# Nanobody variants against a NifU C-terminal domain protein

The target is the NIF system FeS cluster assembly NifU C-terminal domain-containing protein from the Parcubacteria group.

Target sequence: MQKNKSTNKNIIDQIKKEIDKLRPFIQEDGGDVEFVSFDKKTGTVEVELMGHCVGCPLSTITLKQGLEKNLQQAVPEVKEVIAI

Starting nanobody, numbered sequentially along the chain: QLQLVESGGGLVQPGGSLRLSCEASGFPFPISIMGWYRQAPGKQRELVAYILTLGEADYADSVKGRFTISRDNAKNTVYLQMNSLRPEDTAIYYCAKLRLFIPEPEALYWGKGTPVTVSS

Folding the sequences together gives this model.
């Protein structure tokens, strides 16, 4: 059994930290994003998008794609971001 | 501090080409919708094109097939390749960061502009 320096709590904390870095800019645009969950088996992060036009396709697509790339680069365990 | 710096404008003959560049800083460029606007003398500023994070783009009818917007997220740069230029393309071209949370494209911030003149 190997001592693991990267636990599920550590991974979630890092994900939240990266999302928090982006929140002021998203808020300036009239929206917000909130971490919901992380599934370590699938590498899937769930987030909630909030704002004036939560269902706007261009905004949702851009945020999911941008968040996904940003998180993948910073947290290797992340494979996908989905919005609920 | 948020900055958008356009370059590449100039004087060109009809049928010619120009490539505009816009270097962005002060915001998380990869989670942005970027665009180009233009304003001809005595006219309102109009949207020319916009582009999503992974390269999906849309264009004004007047420039479809002639202009191509692109982005390099690693360099925080957006481009506008303008081919088959016409005198009516003469305008100041503005790089813009678009607002995310509205149903229609709307610029939140744009730069100082780069002038393009197309004349014979």
């Amino acid at each position: 059994m190997q001592k693991n320096k990267s636990t599920n709590k550590n991974i979630i904390d890092q994900i939240k930290k990266e999302i928090d870095k982006l929140r002021p800019f998203i808020q300036e645009d009239g929206g917000d994003v909130e971490f919901v969950s992380f599934d370590k088996k699938t590498g899937t992060v769930e987030v909630e998008l909030m704002g004036h036009c939560v269902g706007c396709p261009l905004s949702t697509i851009t945020l999911k794609q941008g968040l996904e790339k940003n998180l993948q680069q910073a947290v290797p365990e992340v494979k996908e971001v989905i919005a609920i | 501090q948020l900055q958008l710096v356009e370059s590449g404008g100039g004087l060109v003959q009809p049928g010619g080409s120009l490539r505009l560049s816009c270097e962005a800083s002060g915001f998380p460029f990869p989670i942005s919708i970027m665009g180009w606007y233009r304003q001809a003398p005595g006219k309102q500023r109009e949207l020319v094109a916009y582009i999503l994070t992974l390269g999906e783009a849309d264009y004004a009818d007047s420039v479809k097939g002639r202009f191509t917007i692109s982005r390099d997220n690693a360099k925080n740069t957006v481009y506008l390749q303008m081919n088959s230029l016409r005198p009516e393309d003469t305008a100041i071209y503005y790089c813009a960061k678009l607002r995310l949370f509205i149903p229609e494209p709307e610029a939140l911030y744009w730069g100082k502009g780069t002038p393009v003149t197309v004349s014979s």

All structures and outcomes here are computed predictions, and real binding may differ.

1. The way I see it, L100R in CDR3 is a non-event for predicted binding. The leucine lies against target D29, T62 and L63, while the arginine makes a salt bridge to D29, hydrogen bonds to T62 and touches S59 and L63. The new polar bonds may only repay the cost of partly burying a charge. The parent sequence, meaning the best design so far, stays unchanged.

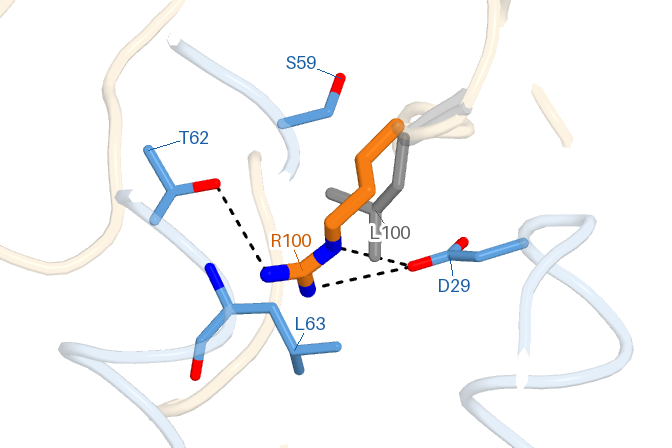
L100R with target D29, S59, T62 and L63, showing the old side chain in gray, the new one in orange and target residues in blue. Each close-up shows one of several predicted models, with close polar atoms joined by dashes; the discussion ignores those that don't recur across predictions.

2. Relative to the parent sequence, F101T in CDR3 is predicted to disfavor complex formation. The phenylalanine covers target I26, D29, G30, G31 and L63, and with threonine the nanobody cannot be placed reliably. Glycines leave backbone exposed for a flat ring to rest on, and a short polar side chain is probably a poor substitute. F101 stays.

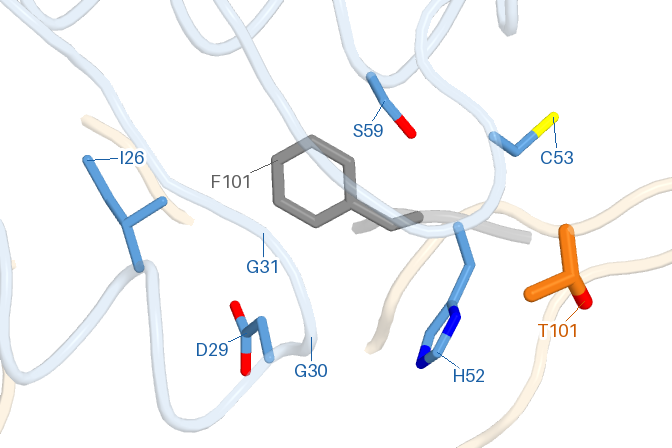
F101T laid onto the parent's pose, with target I26, D29, G30, G31, H52, C53 and S59.

3. With L100S, the nanobody is expected to bind about as tightly as the parent sequence. Serine trades the leucine's packing for a hydrogen bond to target D29 and a backbone hydrogen bond to target S59, and several other contacts rearrange. The position seems to accept either polar bonding or nonpolar packing. Leucine is retained.

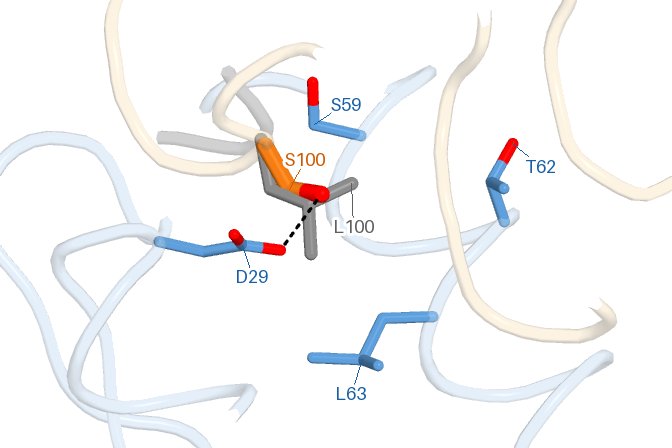
L100S with target D29, S59, T62 and L63.

4. L54H in CDR2, set against the parent sequence, is equivalent in predicted binding. Both side chains rest on target Q65, so the imidazole apparently does the leucine's job. The backbone of binder L100 also picks up a hydrogen bond to target D29, without evident benefit, and the mutation is not kept.

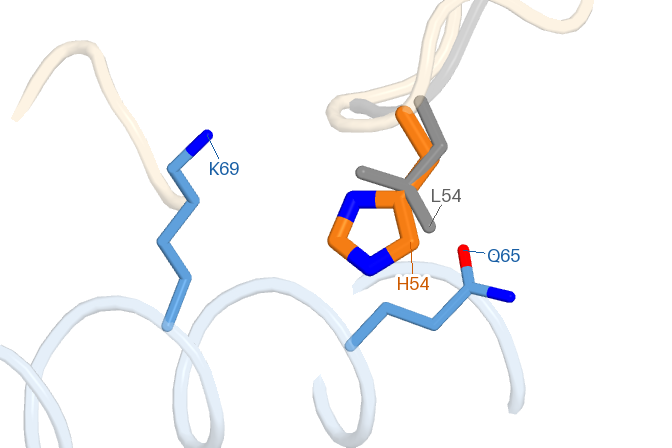
L54H with target Q65 and K69.

5. The F101V mutation classifies as affinity-reducing in the prediction and is dropped. Where the ring spanned the surface from target I26 to L63, valine gives no trustworthy model of the complex. It is nonpolar but shaped like threonine, which suggests that hydrophobicity without reach is not enough here.

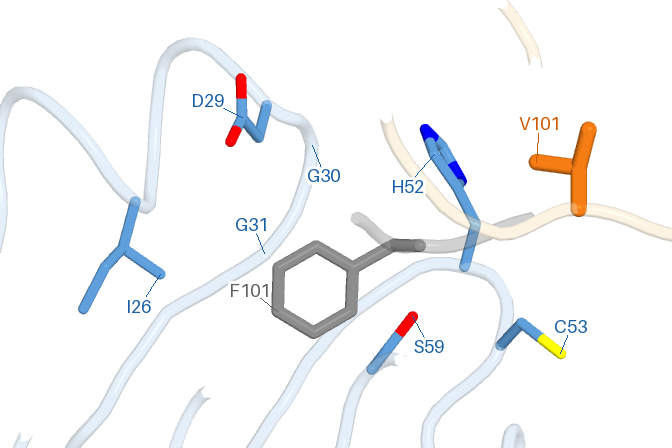
F101V laid onto the parent's pose, with target I26, D29, G30, G31, H52, C53 and S59.

6. I read E56Q in CDR2 as making little difference to predicted binding. The glutamate only grazes target I61 and Q65, and the glutamine grazes I61 alone, so this charge is probably too peripheral to matter. Binder P103 slips off target C56 at no apparent cost. The parent sequence stands.

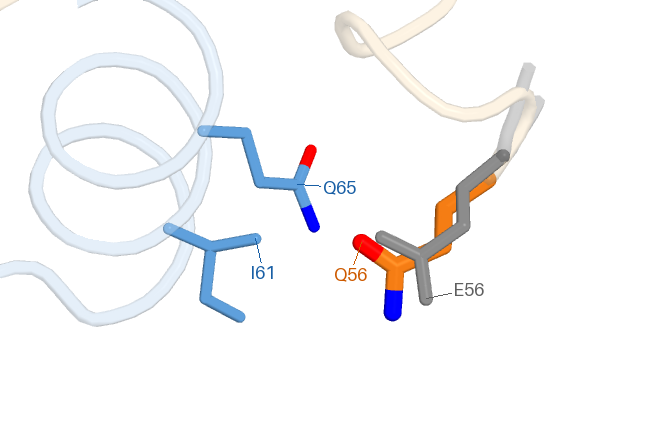
E56Q with target I61 and Q65.

7. Compared with the parent sequence, P103G in CDR3 is expected to make complex formation less favorable. The proline sits against target C56, and the glycine variant has no dependable placement. Since that contact disappears harmlessly in steps 3 and 6, I suspect the real loss is the stiffness that proline gives the loop. P103 stays.

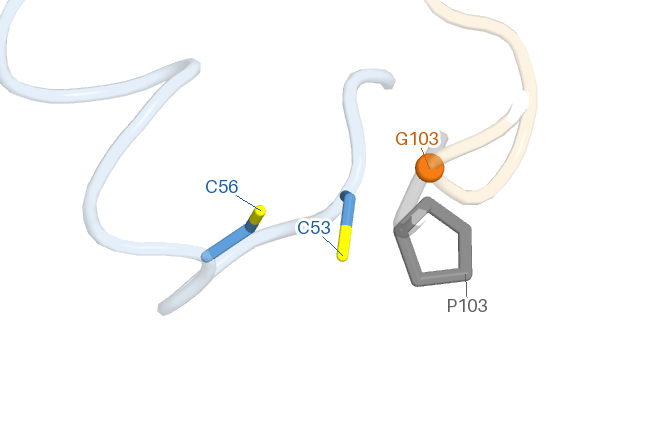
P103G with target C53 and C56.

8. The mutation under evaluation is L108N in CDR3, and it gives a tighter predicted binder than the parent sequence. Leucine hardly reaches target D29, whereas asparagine hydrogen bonds to it, and the backbone of binder L100 bonds to D29 as well. A small amide is plausibly a better neighbor for an aspartate than a hydrocarbon is. L108N is carried forward.

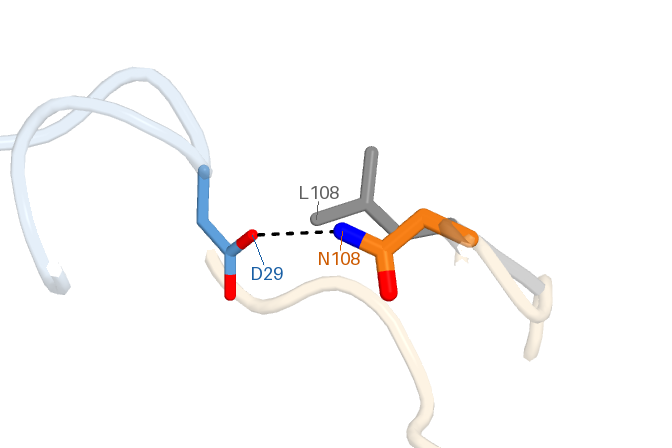
L108N with target D29.

9. L52V in CDR2 comes out level with the new parent sequence in computed binding. The leucine contacts target L58, and the valine contacts target I61 instead. One aliphatic contact replaces another on the same helix, apparently an even exchange, and L52 remains.

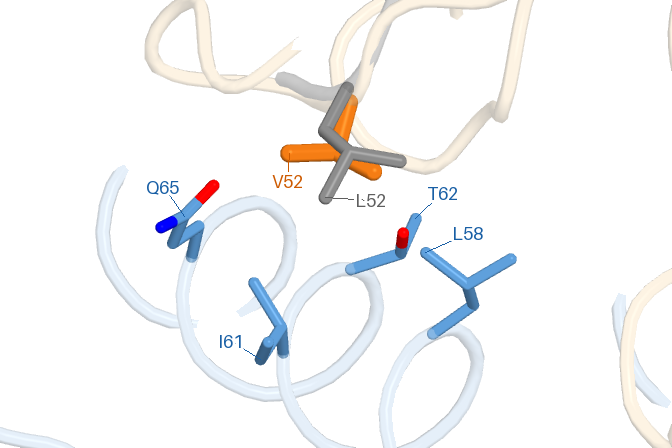
L52V with target L58, I61, T62 and Q65.

10. I33S in CDR1 falls among the mutations predicted to reduce affinity. Isoleucine fits against target L58 and T62, while serine only brushes T62. Binder Y50 and L52 also lose hold of target L58, and new contacts elsewhere evidently do not compensate. I33 may organize a small hydrophobic cluster around that leucine, and it is retained.

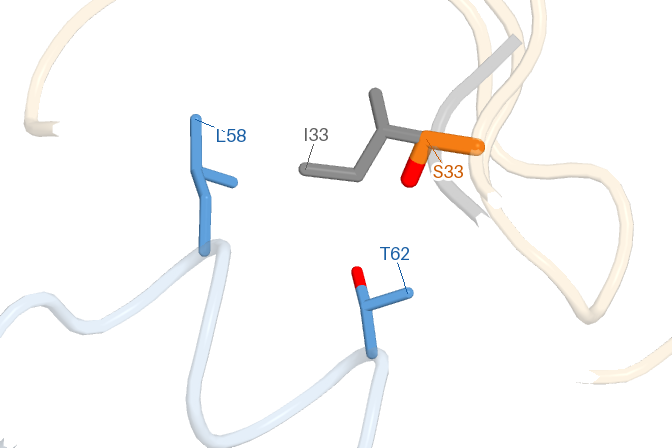
I33S with target L58 and T62.

11. To my eye, N108Y is a loss for predicted binding. Tyrosine still hydrogen bonds to target D29 and adds packing against target E28. However, binder L100 loses its backbone bond to D29 and its contact with target L63, and binder Y109 loses its bond to E28. The ring seems to unsettle a network that the compact amide fits into, so N108 stays.

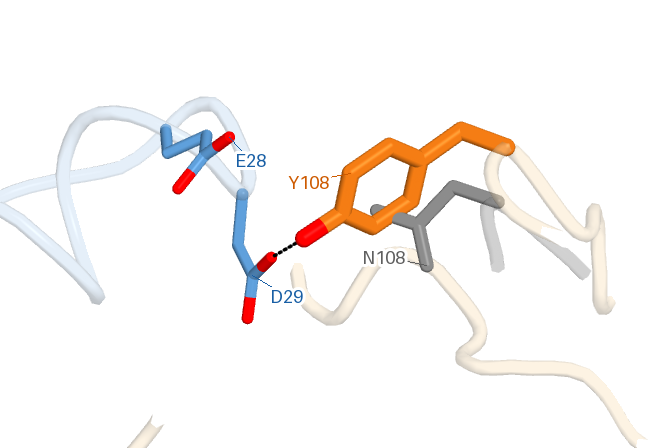
N108Y with target E28 and D29.

12. Relative to the parent sequence, T53E in CDR2 disfavors the modelled complex and is set aside. Threonine nestles against target Q65, but glutamate makes only glancing contact with Q65 and K69, forming no salt bridge to that lysine. Binder L54 also loses its backbone hydrogen bond to Q65, suggesting that the longer, charged side chain disturbs how the loop sits.

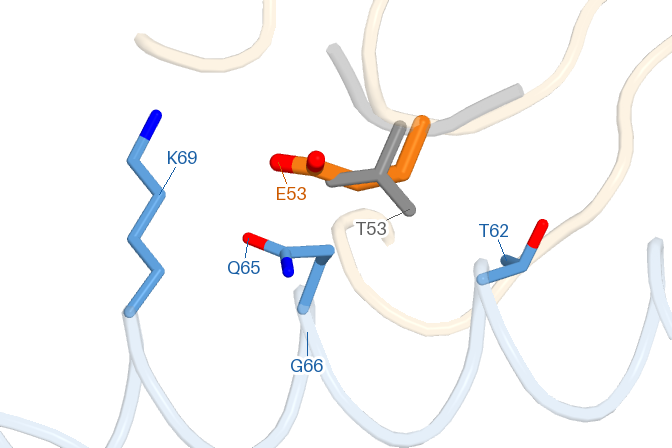
T53E with target T62, Q65, G66 and K69.

13. With F101A, the nanobody is predicted to bind more loosely than the parent sequence. The ring's broad footprint and the residue's backbone hydrogen bond to target S59 give way to a contact with target G30, and binder P103 leaves target C53. Like threonine and valine, alanine is probably too small for this site. The phenylalanine is kept.

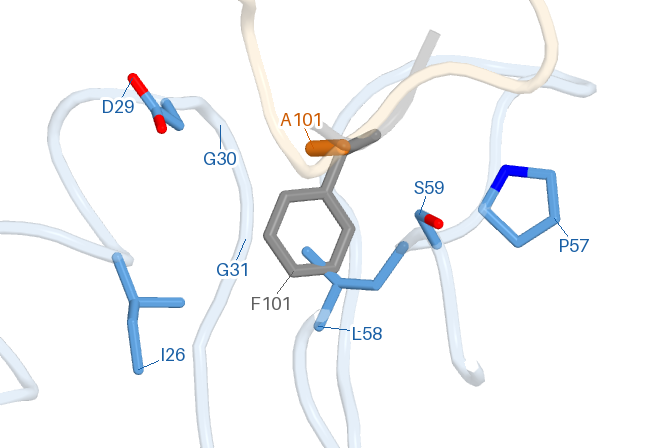
F101A with target I26, D29, G30, G31, P57, L58 and S59.

14. P30I in CDR1, set against the parent sequence, is far stronger in predicted binding. Proline merely skims target T62, G66 and N70, whereas isoleucine settles onto G66 and K69. Binder I31 now reaches target L63, and binder L54 reaches K69. Isoleucine likely fills the hollow that glycine leaves on the helix, although releasing the proline's backbone constraint could also contribute. P30I joins L108N in the parent sequence.

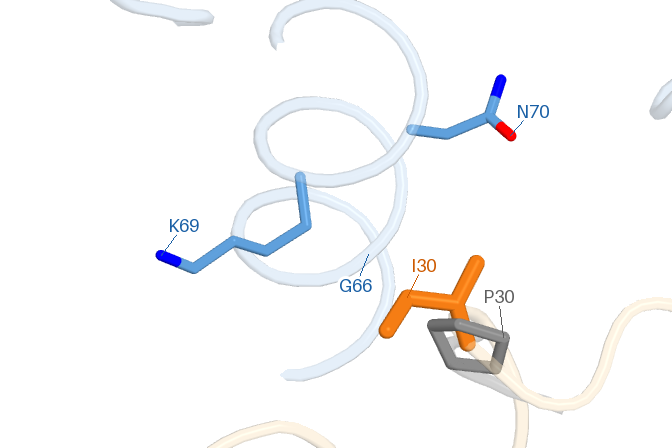
P30I with target G66, K69 and N70.

15. The L54N mutation is classed as lowering the computed affinity. In the current parent sequence, leucine lies across target Q65 and K69 and makes a backbone hydrogen bond to Q65. Asparagine keeps only the packing with Q65, though binder T53 gains contact with K69. A short amide presumably covers the lysine's aliphatic stem less well. L54 stays.

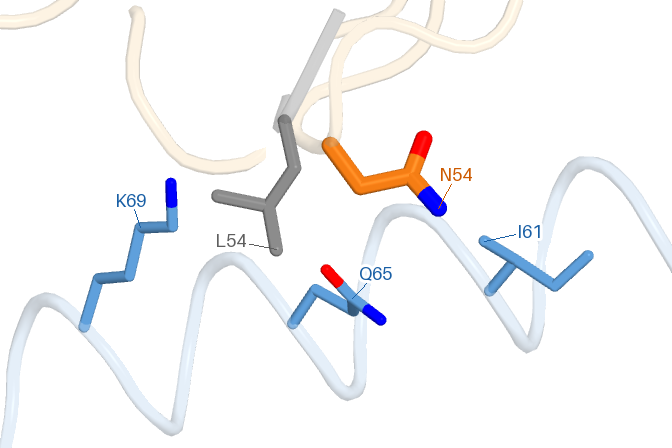
L54N with target I61, Q65 and K69.

16. As I see it, T53I is a large loss for predicted binding. Isoleucine keeps the contact with target Q65 and adds target T62, but binder I30 comes off target G66, binder I31 comes off target L63, and binder L54 loses its backbone bond to Q65. Taken with T53E, this suggests there is little room here, and that extra bulk unseats both CDR1 and CDR2. Threonine is retained.

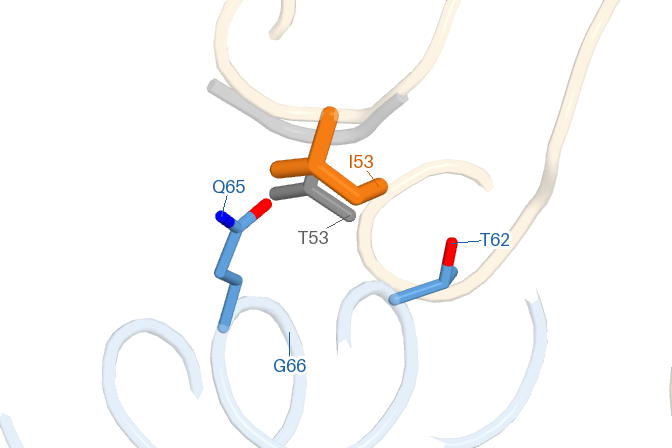
T53I with target T62, Q65 and G66.

17. Compared with the parent sequence, R99N in CDR3 is expected to disfavor complex formation. Both residues touch target D29, but only arginine hydrogen bonds to its backbone. Binder I30 also loses target G66, and binder F101 loses its backbone bond to target S59. The arginine's length may help hold the wider interface in register, and it stays.

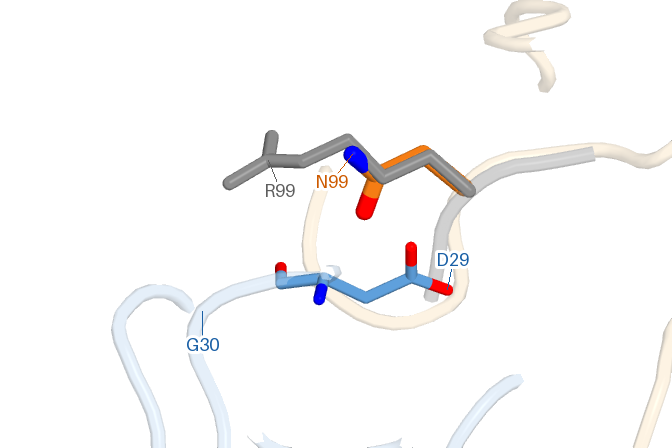
R99N with target D29 and G30.

18. Here the mutation is I33A, and the result is a looser predicted binder than the parent sequence. The packing against target L58 and T62 dwindles to a marginal contact with T62, with no other contacts changing. Since alanine and serine both fall short, lost nonpolar volume is a likelier cause than serine's polarity. The mutation is not kept.

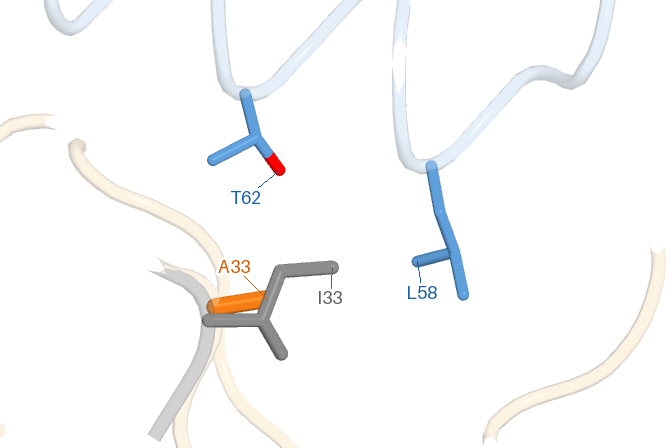
I33A with target L58 and T62.

The best design of the series carries P30I and L108N. It ranks far above the start in predicted binding, and its interface is modelled with confidence.

Final sequence: QLQLVESGGGLVQPGGSLRLSCEASGFPFIISIMGWYRQAPGKQRELVAYILTLGEADYADSVKGRFTISRDNAKNTVYLQMNSLRPEDTAIYYCAKLRLFIPEPEANYWGKGTPVTVSS

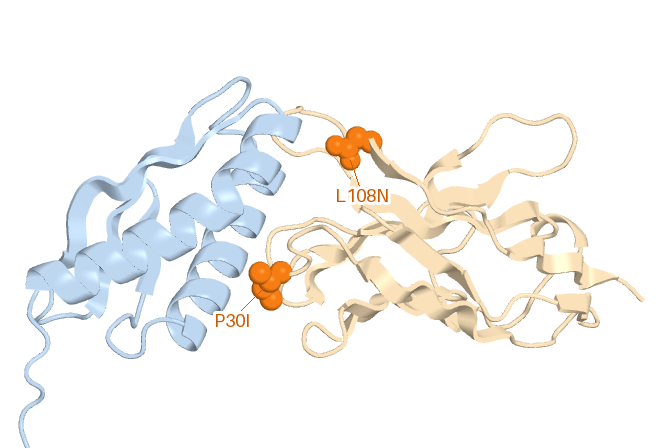
The whole final complex, with the target in pale blue, the binder in pale orange and the side chains that differ from the start as orange spheres.

The predictions favor a binder that covers the target's helices with well-fitted nonpolar side chains. That means isoleucine at binder position 30 against target G66 and K69, isoleucine at 33 against target L58 and T62, and a large ring at 101 over target I26, G31 and L63. Binder F27, P28 and I31 cover target L22, F25 and I26, but their importance is untested.

Around target E28 and D29, the predictions favor polar partners, particularly a compact asparagine at binder position 108 and a long arginine at 99, alongside the unvaried K97 and Y109. Binder positions 52, 56 and 100 tolerate the substitutions tried. Position 54 accepts histidine before P30I but fares worse with asparagine after it.

The changes to avoid in the binder, on these predictions, are shrinking I33 or F101, shortening R99, putting glycine in place of P103, placing a bulky residue at 108 and enlarging T53, where an added local contact comes at the expense of the fit around it.